User: What chemical problem faces a nanobody aimed at the Halobacterial output domain-containing protein from Marivita?
Target sequence: MSECARTPVETSRCVIEAILRDLSDTYTGLDGGGIASITQDATWKYTVAIAREERLDLITYTVVLHDDGMVEITDRAKSTKSY
Starting nanobody: QVQLQESGGGLVQAGGSLRLSCAASGSIVSSYSVTWYRQAPGKQREWVATMASNGETPYASSVEGRFTLSRDNAKNTVYLQMNSLKPEDTAVYYCNLYRNGENYWGQGTQVTVSS

Expert: The site is a patch of strands and loops where greasy side chains lie among charged ones, so a binder must cover the former while leaving the latter partners or water. The target's strands present T62, V64, H66, M70 and E72, and its loops add W44, D67 and D68. All structures and outcomes here are computed, and none is confirmed by experiment. Numbering is sequential along each chain, not by an antibody scheme.

User: The binder's S31 and Y32 in CDR1 graze target D67, and its P58 in CDR2 rests on W44. If S31->Y, Y32->N and P58->M were the only differences, would predicted binding stay the same?

Expert: No, it decreases, so the starting design stays. The mutant has no reliable pose, and the loss cannot be pinned on any one mutation.

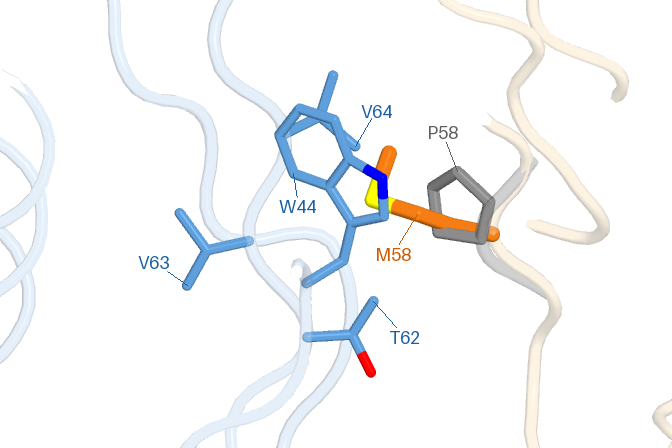
P58->M is overlaid on the earlier pose near W44, T62 and V64, with old side chains gray, new ones orange and target residues blue. Throughout, dashed lines are the polar contacts of just the one model drawn; the description keeps to bonds found in a majority of the models.

User: Binder E56 packs against target T43 and W44. In CDR3, Y98 covers H66 and M70 and hydrogen-bonds to D68, while N103 has no steady partner. Would you expect E56->D, Y98->W and N103->R to destabilise the complex?

Expert: No, it is predicted to be stabilised, making this the best design so far. R103 forms a salt bridge with target E72, W98 keeps the tyrosine's contacts, and the shorter D56 only brushes T43. Binder Y32 settles against D67, while hydrogen bonds from binder Y37 to E72 and S53 to D67 disappear. The charge pairing and larger ring may both help, but neither is isolated.

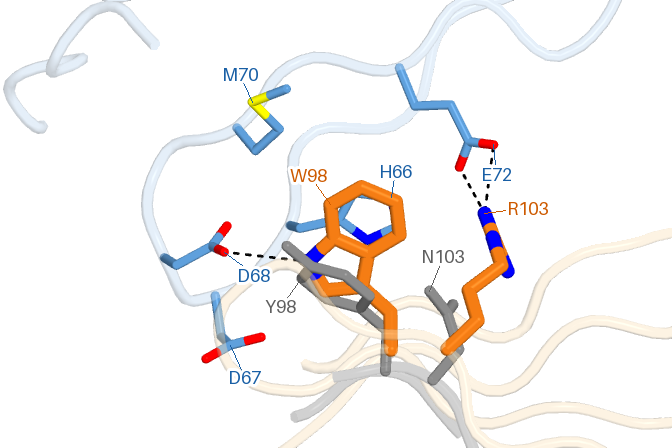
Y98->W and N103->R are shown with target H66, D68, M70 and E72.

User: Binder Y32 now leans on D67, P58 on W44, and G101's backbone hydrogen-bonds to D68. Explain what Y32->L, P58->V and G101->N do to binding.

Expert: They greatly impair predicted binding and are dropped. No dependable pose emerges, and with all three CDRs altered, the cause is unresolved.

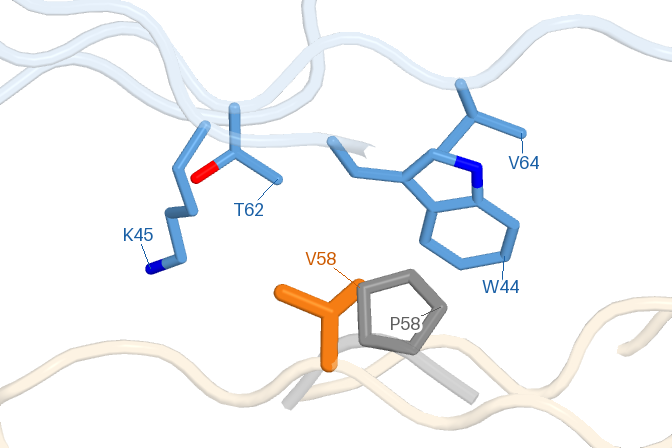
P58->V is shown with target W44, K45, T62 and V64.

User: Binder S31 and S53 both skim D67, and G101 bonds to D68. Summarise the binding consequence of S31->L, S53->T and G101->N.

Expert: Predicted binding is reduced, with no settled pose, so none is kept. G101->N is shared with the previous mutant, which casts suspicion on it without proving anything.

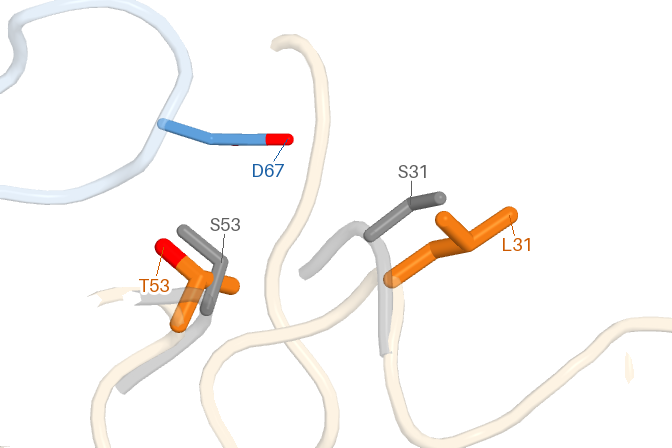
S53->T and S31->L are shown with target D67.

User: Does G101->W alone, at that backbone contact with D68, tend to improve or spoil binding?

Expert: It spoils predicted binding badly and is discarded. The pose is uncertain, but glycine probably allows a close approach or backbone turn that tryptophan, and perhaps asparagine, cannot manage.

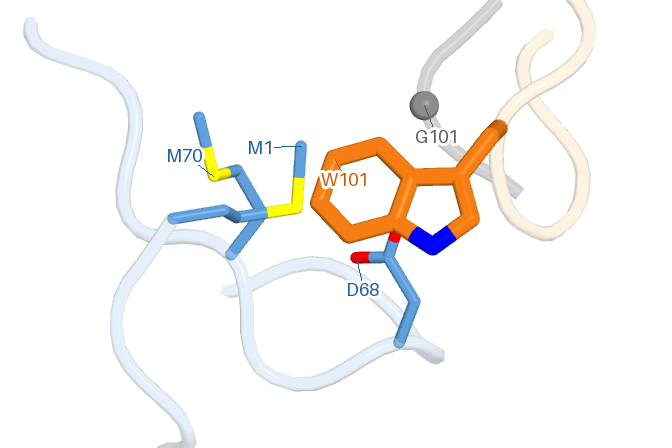
G101->W is overlaid on the earlier pose near target M1, D68 and M70.

User: If P58->W, replacing the binder proline against target W44, were the only difference from the best design so far, would binding stay the same?

Expert: No, it is predicted to fall sharply, so proline stays. No clear pose forms, plausibly because the space beside W44 is too tight for a second indole.

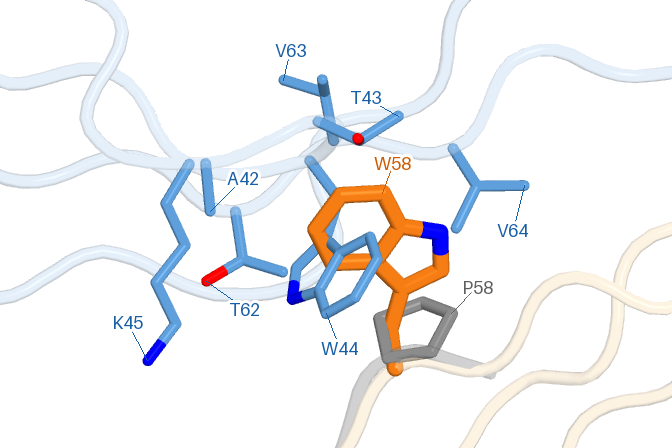
P58->W is overlaid on the earlier pose near target W44, K45, T62 and V64.

User: Binder S33 hydrogen-bonds to target H66. Would you expect S33->D to destabilise the complex?

Expert: Yes, severely in the prediction, and serine is retained. The mutant finds no convincing pose. Aspartate can pair with histidine, but here it likely brings negative charge too near target D67.

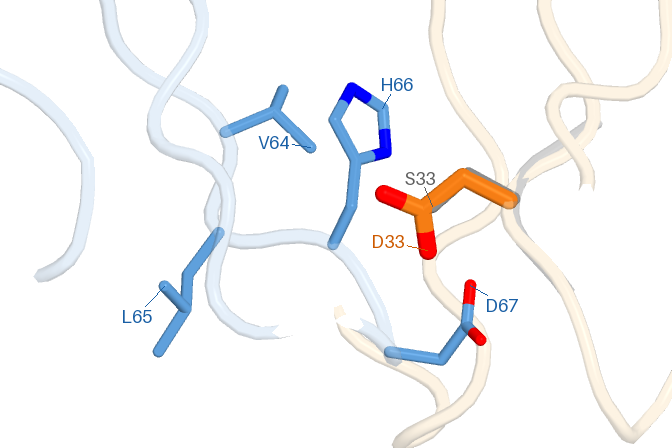
S33->D is overlaid on the earlier pose near target V64, H66 and D67.

User: Binder T50 in CDR2 sits against target V64. Explain what T50->L does to binding.

Expert: It strongly impairs predicted binding and is set aside. Without a trustworthy pose, I can only infer that leucine, though greasier, is too long for a spot that fits threonine.

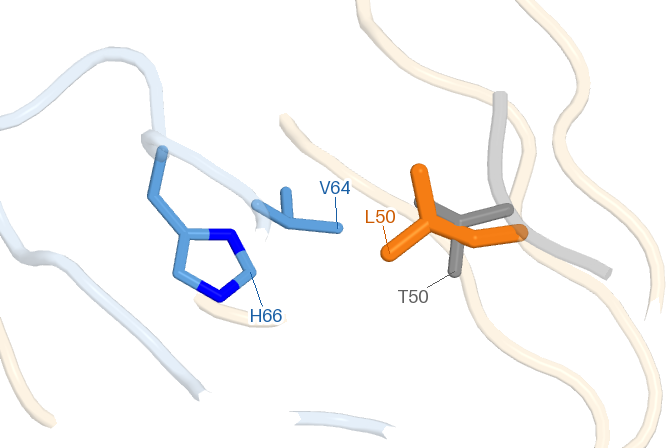
T50->L is shown with target V64 and H66.

User: Binder W98 covers H66 and M70 and bonds to D68. Summarise the consequence of W98->P.

Expert: Modelled binding is reduced and the pose is unreliable, so tryptophan stays. Proline offers neither a broad face nor a hydrogen-bond donor, and it may also distort CDR3.

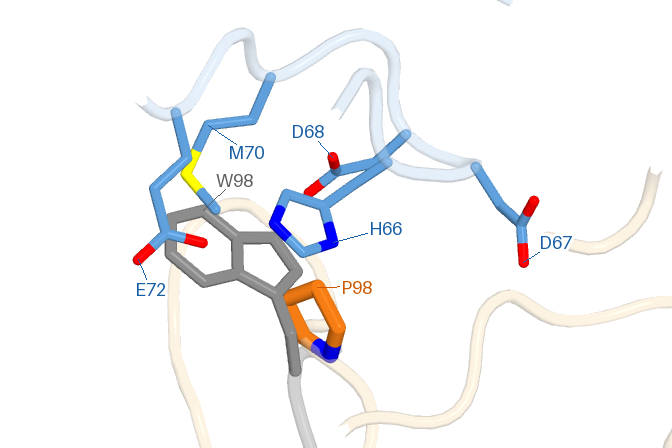
W98->P is shown with target H66, D68 and M70.

User: Back at the binder threonine touching V64, does T50->D tend to improve or spoil binding?

Expert: It spoils predicted binding heavily, leaves no firm pose and is dropped. Burying a charge against valine is probably costly. Taken with leucine, this suggests the position needs something both compact and neutral.

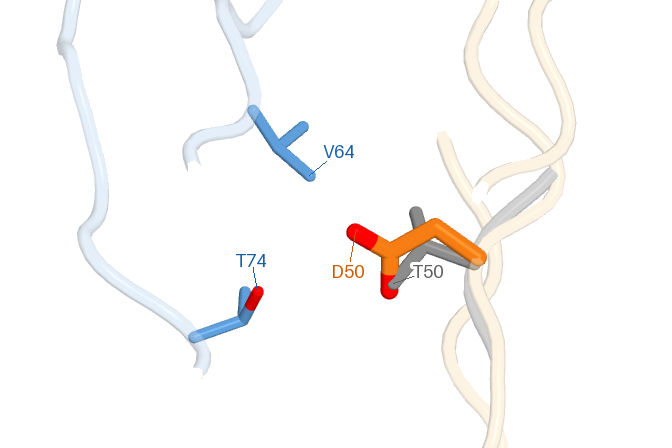
T50->D is overlaid on the earlier pose near target V64 and T74.

User: Binder A52 in CDR2 makes no lasting target contact. If A52->M were the only difference, would binding stay the same?

Expert: No, predicted binding increases, and this becomes the best design so far. M52 packs against target L65, and binder W98 adds packing on D68. The flexible, nonpolar methionine seems to reach surface that alanine leaves uncovered.

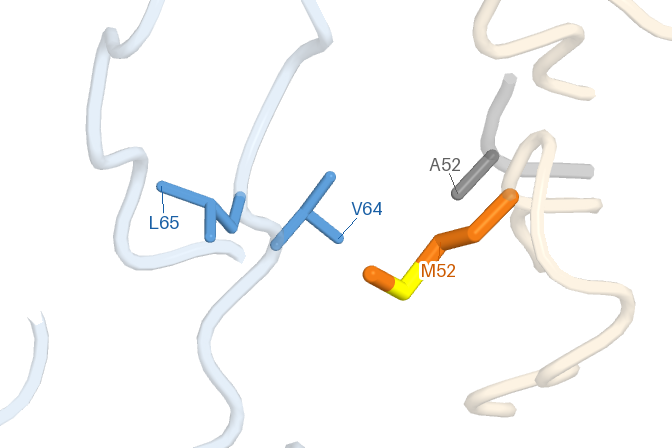
A52->M is shown with target V64 and L65.

User: In this design, binder Y32 only grazes D67, P58 lies on W44, and R103 pairs with E72. Would you expect Y32->F, P58->W and R103->K to destabilise the complex?

Expert: Yes, the predicted destabilisation is large, and all are discarded. No credible pose remains. P58->W was damaging alone and could suffice, so this says little about the two conservative mutations.

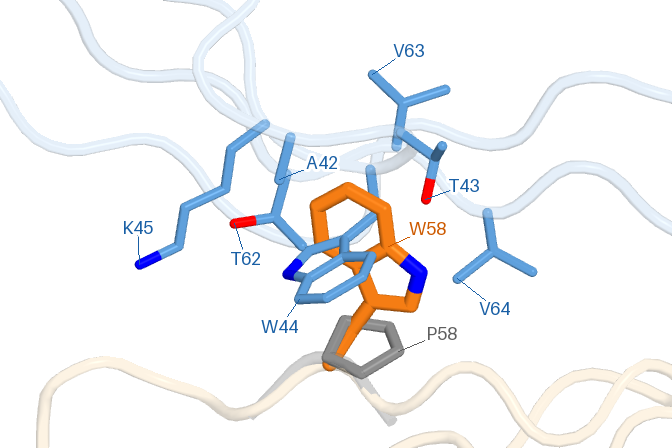
P58->W is overlaid on the earlier pose near target W44, T62 and V64.

User: With M52 in place, explain what S33->D does, at the binder's hydrogen bond to H66.

Expert: It again greatly impairs predicted binding, so serine stays. The pose is undefined, and the extra packing apparently cannot offset an acid here.

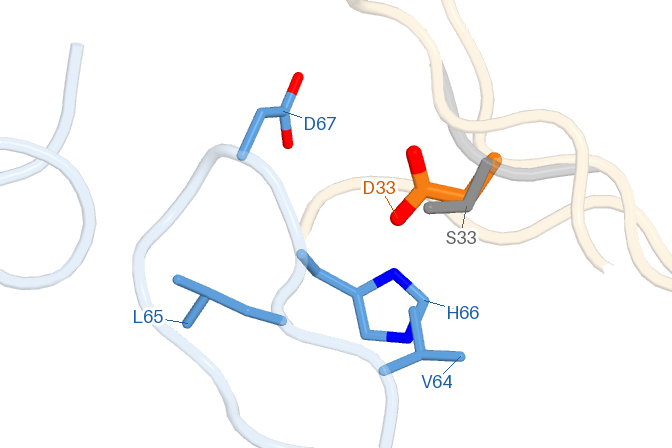
S33->D is shown with target V64, L65, H66 and D67.

User: Binder W98 now packs on H66, D68 and M70, still bonding to D68. Summarise the consequence of W98->N.

Expert: Predicted binding is much reduced, with no assured pose, and the mutation is dropped. Asparagine can donate a hydrogen bond, so the missing aromatic face, which tyrosine and tryptophan both supply, is the likelier problem.

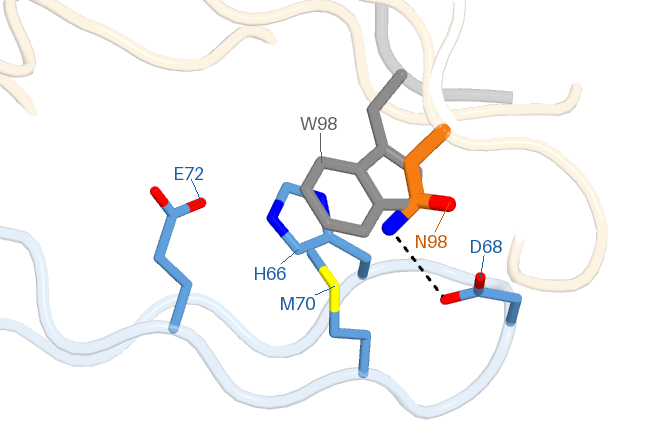
W98->N is shown with target H66, D68, M70 and E72.

User: Binder P58 still rests on W44. Does P58->V alone tend to improve or spoil binding?

Expert: It improves predicted binding greatly, giving the best design so far. V58 touches both W44 and T62. Binder M52 moves from L65 to W44, and D56 gains a hydrogen bond to W44. Valine probably fills a space too small for tryptophan while letting CDR2 resettle. Its earlier poor showing likely reflects the accompanying mutations, though M52 was also absent then.

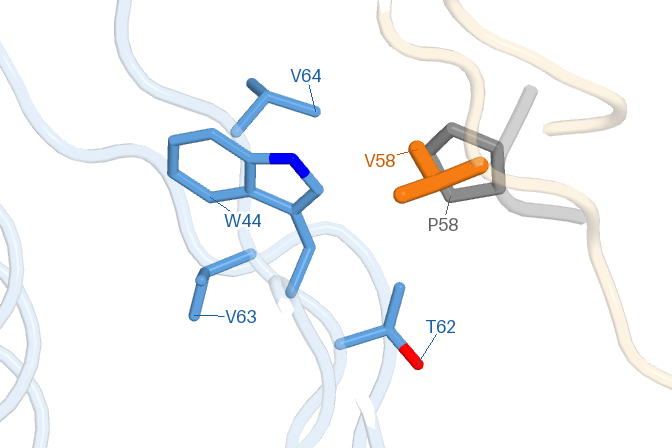
P58->V is shown with target W44, T62 and V64.

User: Binder S33 still bonds to H66. If S33->D were the only difference from this V58 design, would binding stay the same?

Expert: No, predicted binding drops steeply, with no secure pose, and serine remains. The same result in three backgrounds points to a local mismatch, probably of charge.

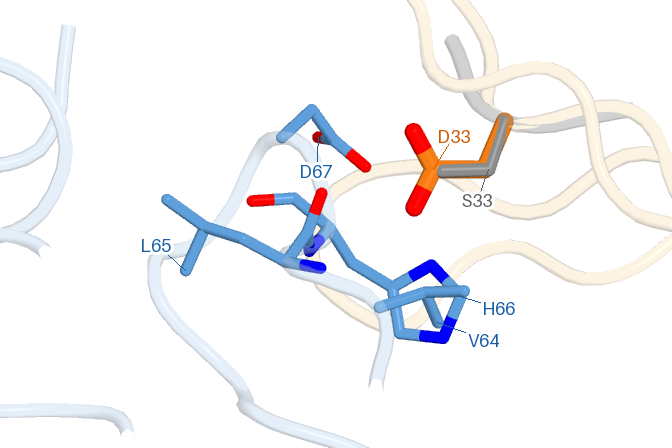
S33->D is overlaid on the earlier pose near target V64, H66 and D67.

User: Binder R103 forms the salt bridge with E72. Would you expect R103->N, restoring the original residue, to destabilise the complex?

Expert: Yes, strongly in the prediction, so arginine is kept. The pose becomes uncertain. Short, neutral asparagine presumably cannot replace the ion pair, which may matter more now that binder Y37 no longer bonds to E72 as it did at the start.

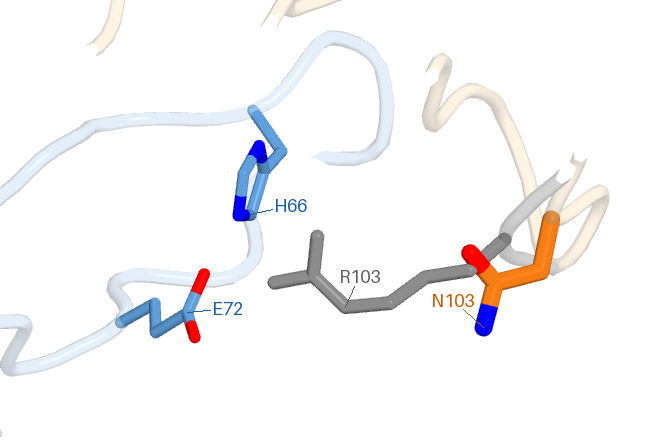
R103->N is shown with target H66 and E72.

User: Which design is best overall?

Expert: The one carrying A52->M, E56->D, P58->V, Y98->W and N103->R. Its modelled interface is confident, and its predicted binding is far better than the starting design's.
Final sequence: QVQLQESGGGLVQAGGSLRLSCAASGSIVSSYSVTWYRQAPGKQREWVATMMSNGDTVYASSVEGRFTLSRDNAKNTVYLQMNSLKPEDTAVYYCNLWRNGERYWGQGTQVTVSS

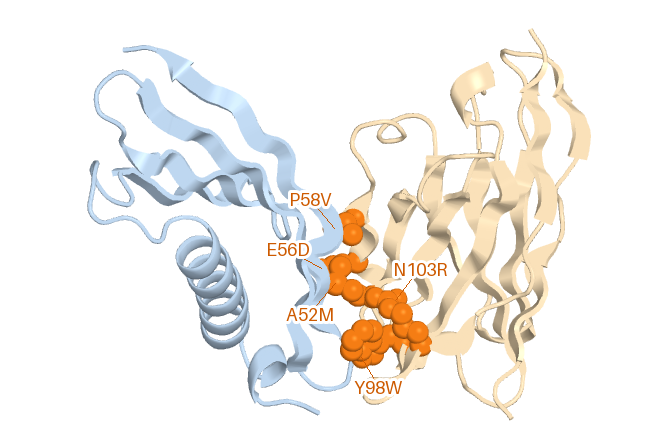
The final complex shows the target in pale blue, the binder in pale orange and the changed side chains as orange spheres.

User: What does this target want from a binder?

Expert: The predictions favor close nonpolar packing around target W44, T62 and V64, supplied by a compact valine at binder position 58, a flexible methionine at 52 and a small, neutral threonine at 50. Binder D56 bonds to W44, though its own contribution is never isolated.

Around target H66, D68 and M70, they favor an aromatic hydrogen-bond donor at binder 98, serine at 33 and glycine at 101, with arginine at 103 reaching E72. The binder's framework also takes part through positions never varied: W47 lies on T62, T74 and D75, and E64 pairs with K45.

They disfavor acids at binder 33 or 50, extra bulk at 50, tryptophan at 58 or 101, and loss of the ring at 98 or the positive charge at 103.